The target is a DUF971 domain-containing protein from a Chloroflexota bacterium.

Target sequence: MSEERPRPVQIAVYRRSRVMRVGWSDEHESEHPWEHLRWNCPCAECQGEMGVPGRLRFTERLTEDQTSMVDAVEVGRYAVQPIWQDGHSTGIYSFDLLRRLCQCPECRSAAATGP

Starting minibinder sequence: RRRRIRLNLEDEDGKIVEVRANIESDDSGVYVSISIRDKDDDFPVIFFIEYNKDNGPIPIPFDDKSKGFRKVFEEVVEMIEEIIEEIEEERRRQ

Predicted structure:
């Protein structure tokens, strides 16, 4: 069995179903609803830093524009950067983060019981 | 060492698609990203391929969105493998 960290082999974004799908080197496939990605945006504005709370901590609902993706671009060999309809583009989602965000039953079960 | 490719190709349905590829090589291997975009769709499908001595190519799943890009993807991979061979030949001459 491979001891390597899984890495993406394909990333596709779907406008109608509003998801990002990632195919992984271990043959896993993850699906990431756009709204779920935006709630989990890793940037400093969204999550906060240095004792300053992030914007999402005080957000009850996201708007349609905040959850509408208009582009996605690769960043080096380690991440993807969504660009959102509201102009937000500061979230750099590492491939490790995307794998951790997978909501499939297998991945959810693994996260609940630890590694 | 980086090489970039940008070109337009015809997909399986006769539509023109924009292709961008990045080829990065270092001591550990050759790393390729391929972005294919239908002009009527703002979103690319991004494929990642790693060429190194310890791993063969990993199969690419083609789903409902990416399935129409199979011909284009295969043509681009052929071009890239020729470029990789050229990079390796240049390295051997030095």
């Amino acid at each position: 069995m491979s001891e390597e960290r899984p890495r993406p082999v394909q990333i596709a974004v779907y406008r109608r179903s509003r998801v990002m799908r990632v195919g992984w080197s271990d043959e896993h496939e993850s699906e990431h609803p756009w709204e779920h990605l935006r709630w989990n945006c890793p940037c400093a504005e969204c999550q906060g830093e240095m004792g300053v709370p992030g914007r999402l901590r005080f957000t009850e609902r996201l708007t349609e524009d905040q959850t509408s993706m208009v582009d996605a671009v690769e960043v080096g060999r380690y991440a993807v950067q969504p660009i959102w309809q509201d102009g937000h583009s500061t979230g750099i989602y590492s491939f490790d983060l995307l794998r951790r965000l997978c909501q499939c039953p297998e991945c959810r079960s693994a996260a609940a019981t630890g590694p | 060492r980086r090489r970039r490719i940008r070109l337009n190709l015809e997909d399986e349905d006769g539509k023109i698609v924009e292709v961008r590829a990045n080829i990065e090589s270092d001591d550990s291997g050759v790393y390729v990203s391929i972005s294919i975009r239908d002009k009527d769709d703002d979103f690319p499908v991004i494929f990642f391929i790693e060429y190194n001595k310890d791993n063969g190519p990993i199969p690419i799943p083609f789903d409902d969105k990416s399935k129409g890009f199979r011909k284009v993807f295969e043509e681009v991979v052929e071009m890239i493998e020729e470029i990789i061979e050229e990079i390796e030949e240049e390295r051997r001459r030095q």

All structures and binding effects described here are computed predictions, not measurements.

The first binder mutant, F43->I + P44->I + I49->N, comes out ahead of the starting design in the prediction. On binder strand 4, position 43 trades a broad patch, including target V13, W34 and V70, for target Y14. I44 makes a backbone hydrogen bond with target V13, which P44 only grazed, while position 49 stays off the interface. Proline lacks a backbone NH, so its removal plausibly helps strand pairing, though it is not tested alone. This becomes the working design.

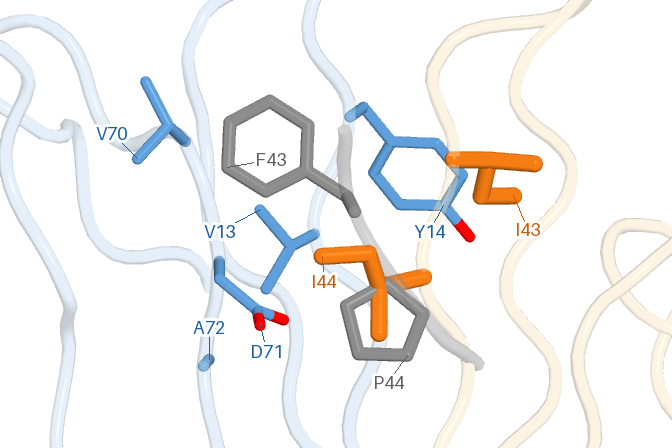
F43->I + P44->I near target V13, Y14 and D71, with the old binder overlaid on the new pose, old side chains gray, new ones orange and target residues blue. Only one of the repeated predictions is pictured each time, with dashes for its possible hydrogen bonds; the discussion ignores those that don't recur across predictions.

With R37->V + V45->K + F47->N, predicted affinity is much lower. On strand 3, valine cannot keep R37's salt bridge to target D71 or its hydrogen bond to the target A72 backbone. Polar K45 and N47 only brush target Q10, where their hydrophobic predecessors packed. The working design stays.

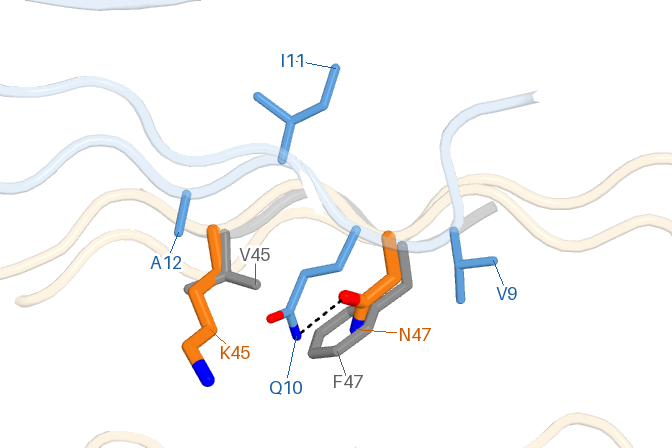
V45->K + F47->N beside target V9, Q10, I11 and A12.

Y31->W + F48->M + S66->L is inferior by the score and is dropped. W31 still lies against target R77, but loop residue M48 loses F48's packing on target P8, V9, I11, E74 and F95, along with its backbone bond to target V9. L66 finds no lasting partner, and the pose shifts. The lost loop contacts are a likely cost.

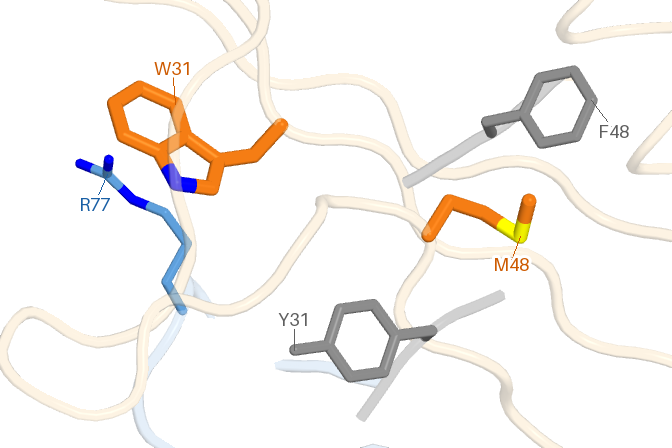
F48->M + Y31->W with target R77, the old binder overlaid on the new pose.

Predicted affinity is higher for F47->P + K65->R + S66->E, which becomes the working design. The binder repositions, and loop position 47 leaves target Q10 for target P8, V9 and I11, nonpolar company that should suit a proline ring. On helix 1, position 65 gives up target Y14, and neither R65 nor E66 holds a contact in this model. The gain cannot be assigned to one replacement.

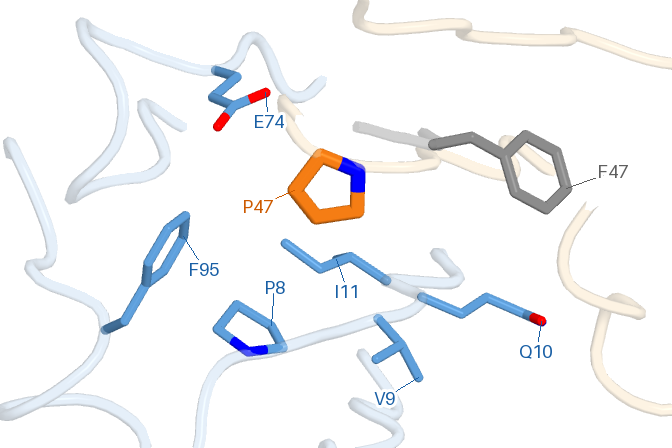
F47->P near target P8, V9, Q10 and I11, the old binder overlaid on the new pose.

E24->R + D41->G comes out behind in the prediction. On strand 2, E24 formed a salt bridge with target R77; arginine brings a like charge instead and only skims target G76. Position 41 is marginal before and after, so the charge reversal seems the likelier cause.

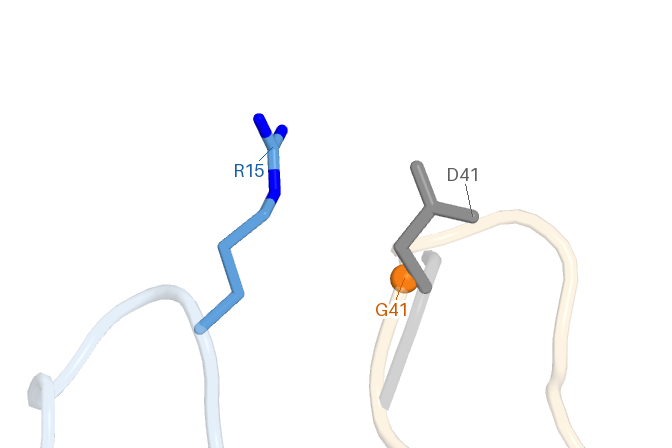
D41->G beside target R15.

D42->L + V77->M is superior by the score, and both replacements join the working design. L42 keeps the packing against target Y14, and leucine may suit that aromatic ring better than aspartate. D42's hydrogen bond to the target R15 backbone disappears, but the backbone of binder D41 now bonds there. Binder position 77, in helix 1, has no lasting target contact. The gain comes despite a lost salt bridge between binder D26 and target R77.

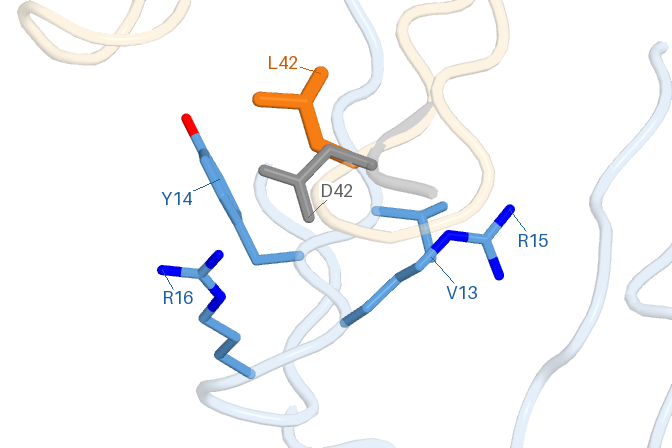
D42->L beside target V13, Y14, R15 and R16.

The mutant D63->K + V76->A falls far behind in the prediction, and the binder cannot be placed reliably. Loop residue D63 had rested against target Y14, whereas V76 had no stable target partner. Reversing the loop's charge or weakening the helix's packing could each be responsible.

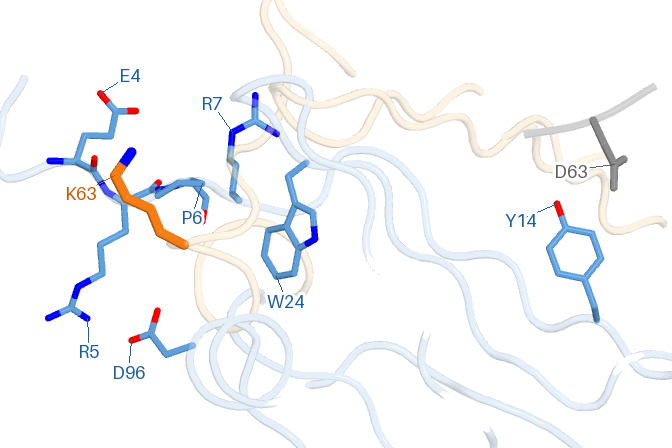
D63->K overlaid on the earlier design's pose, with target residues including R5, R7 and Y14.

For V30->T + Y31->F + V45->F, predicted affinity is lower. F45 keeps valine's backbone bond with target I11 and adds packing on target I11, A72 and V80. F31 still meets target R77, and position 30 remains outside the interface. These contacts do not explain the decline, a reminder that extra packing need not help.

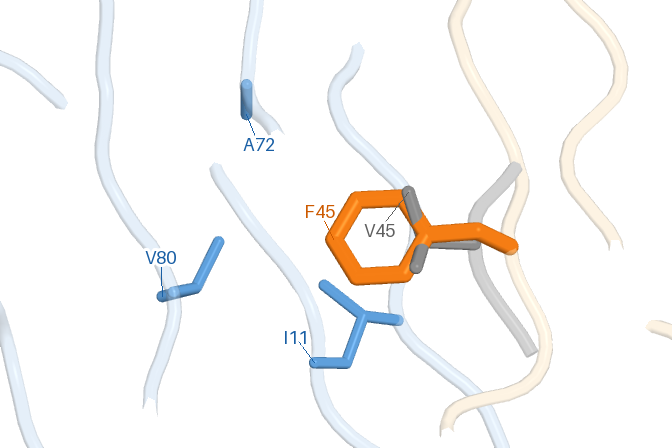
V45->F with target I11, A72 and V80.

D11->A + N22->H + V45->F is far inferior by the score and yields no trustworthy pose. Of the original residues, only V45 engaged the target steadily, through its backbone bond with target I11. A bulky ring might disturb that pairing, or the other replacements might unsettle the binder's own strands.

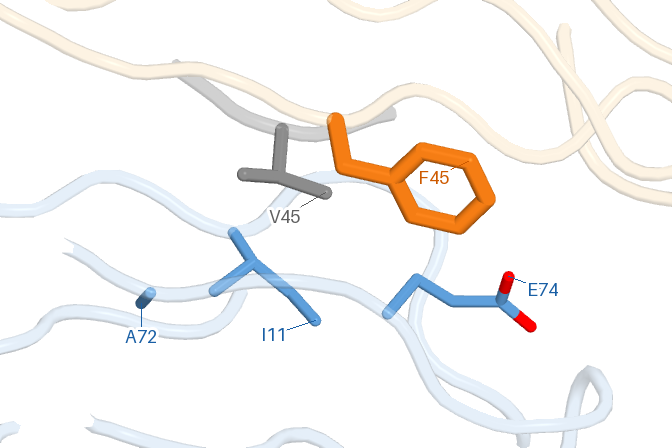
V45->F with target I11, A72 and E74.

Predicted affinity is much lower with V45->F + I60->V, and the binder's placement is uncertain. Loop residue I60 only grazed target Q10, so shortening it should cost little direct contact. Crowding at position 45 and looser internal packing are both possible.

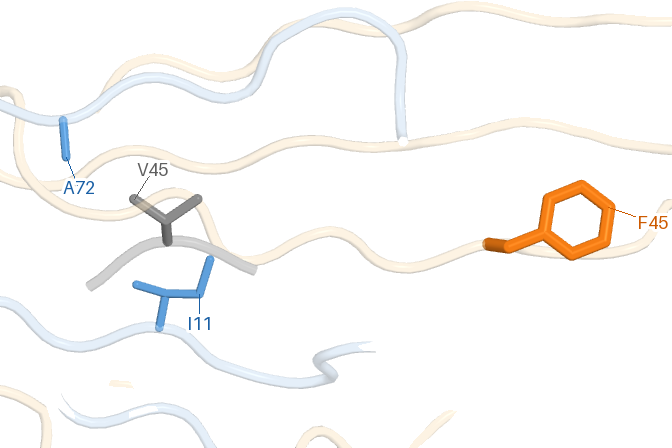
V45->F overlaid on the earlier design's pose, near target I11 and A72.

Y31->F + V45->F comes out far behind in the prediction. F31 stays on target R77 and F45 reaches target I11, A72 and V80, but binder F62 loses its hold on target Q10, G23 and E29. Packing gained in one place may thus be paid for elsewhere. The same pair fared less badly alongside V30->T, although position 30 has no steady contact.

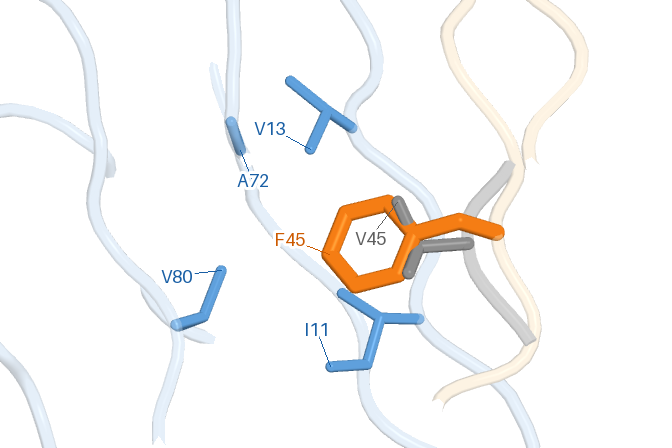
V45->F among target I11, V13, A72 and V80.

By the score, I44->G + R65->Y is far inferior, with no dependable pose. I44 had packed against target Q10, and R65 against target Y14. Glycine removes a side chain and loosens the backbone, which could weaken strand 4, but the tyrosine may contribute too.

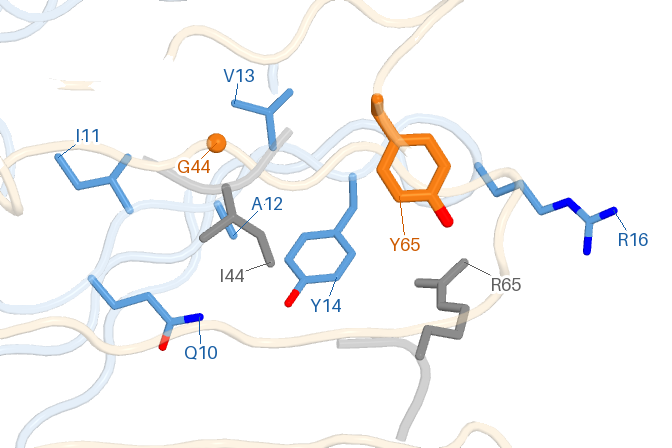
I44->G + R65->Y with target residues including Q10, A12 and Y14.

N22->H + D41->G + V45->F has lower predicted affinity than the working design. H22 finds no partner, G41 still bonds to target R15 through its backbone, and F45 adds packing on target I11 and V80. However, binder L42 leaves target Y14 and binder I43 leaves target D71. These losses may outweigh the new salt bridges to target R15 and R77.

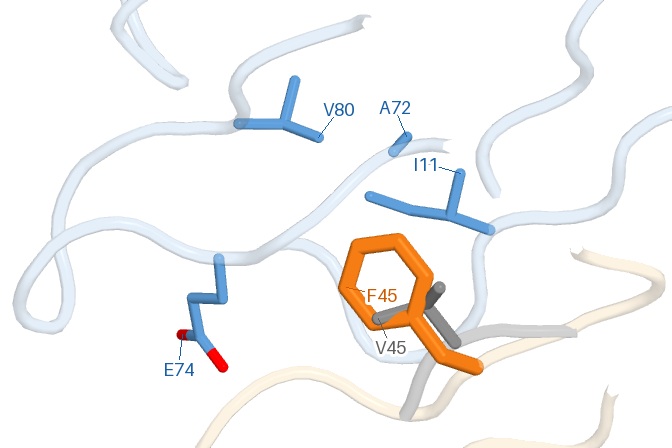
V45->F beside target I11, A72, E74 and V80.

The prediction puts L42->D + V45->F + D63->K behind. D42 stays on target Y14 and recovers its bond to the target R15 backbone, while binder D41 loses its own. F45 again packs on target I11, A72 and V80, but K63 gives up target Y14. A poorer fit around that tyrosine is one possible reason.

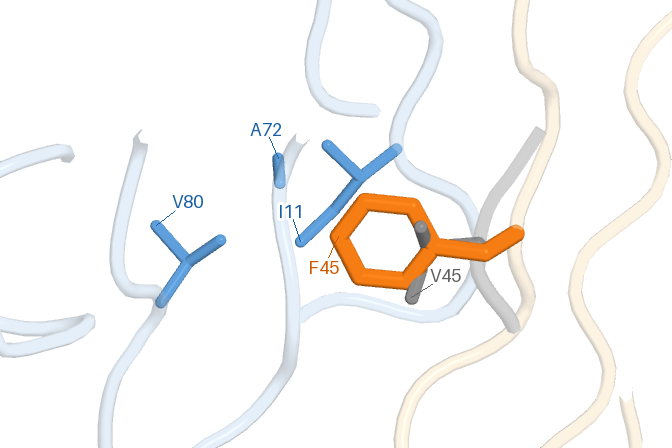
V45->F near target I11, A72 and V80.

With D40->K + V45->F + D63->K, predicted affinity is much lower, and no reliable pose emerges. Loop residue D40 lay at the fringe of target R15 and R16, where lysine could be repelled. The other replacements alter residues that met target I11 and Y14, so the cause remains open.

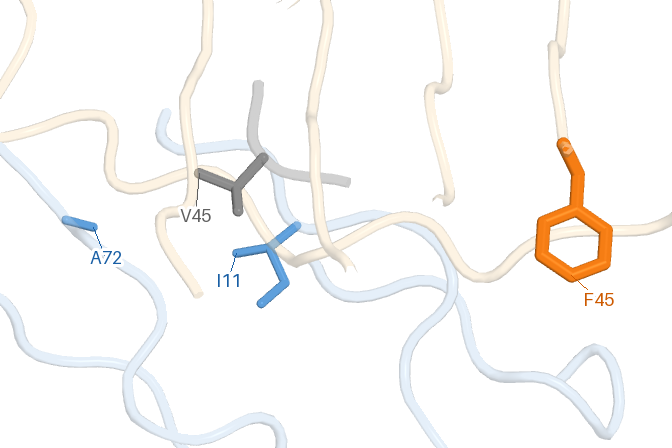
V45->F overlaid on the earlier design's pose, beside target I11 and A72.

I43->T + I44->P is far inferior by the score and cannot be positioned with confidence. I43 had paired its backbone with target V13 and packed against target R15 and D71, while I44 met target Q10. Threonine offers less nonpolar surface, and the returning proline probably distorts the strand, consistent with the first mutant.

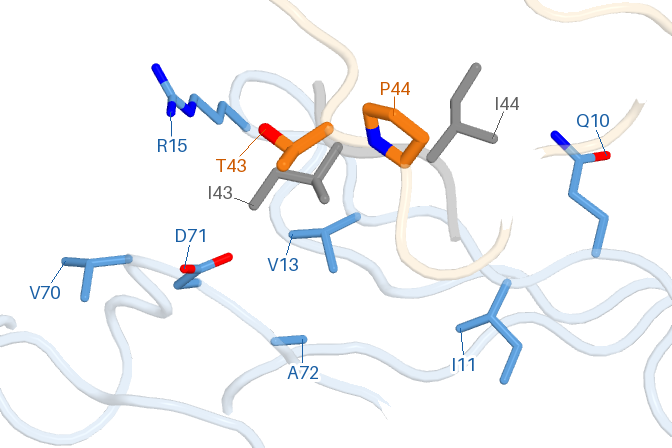
I43->T + I44->P with target residues including Q10, V13, R15 and D71.

The best design overall carries F43->I + P44->I + I49->N, F47->P + K65->R + S66->E, and D42->L + V77->M. It comes out far ahead of the start in the prediction, with a confidently modelled interface.

Final sequence: RRRRIRLNLEDEDGKIVEVRANIESDDSGVYVSISIRDKDDLIIVIPFNEYNKDNGPIPIPFDDREKGFRKVFEEVMEMIEEIIEEIEEERRRQ

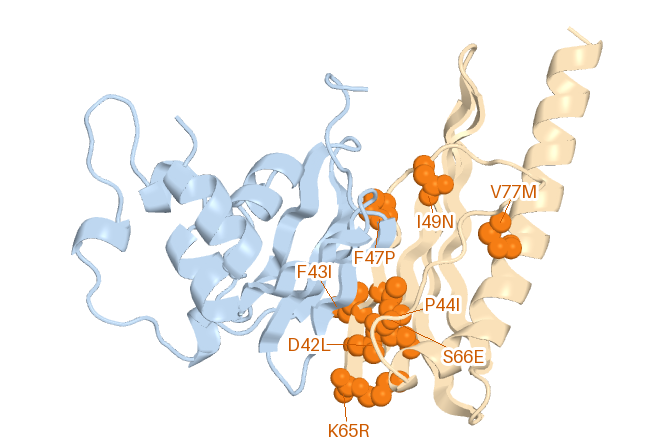
The whole final complex, with the target pale blue, the binder pale orange and side chains that differ from the start as orange spheres.

The predictions favor a binder that lays a regular strand alongside the target's, with the backbones of binder D41, I43 and V45 bonding to target R15, V13 and I11 respectively. Moderately sized nonpolar side chains suit this stretch: L42 against target Y14, I43 against target R15 and D71, and I44 against target Q10. Just beyond it, compact P47 sits on target P8, V9, I11 and F95.

Around that strand, they favor complementary charges and aromatic packing. Binder R20 and R37 pair with target D71, and binder E24 with target R77, against which binder Y31 and F48 also lie. Binder F62 covers the patch around target Q10, A12 and G23, while binder D63, R65 and E66 gather at target Y14.

The predictions argue against proline or glycine at binder position 44, phenylalanine at 45, positive charge at 24 or 63, and giving up R37 or F48. Each warning is an inference from combined replacements, but the most repeated is V45->F: every mutant carrying it comes out behind in the prediction, even when the ring adds contacts.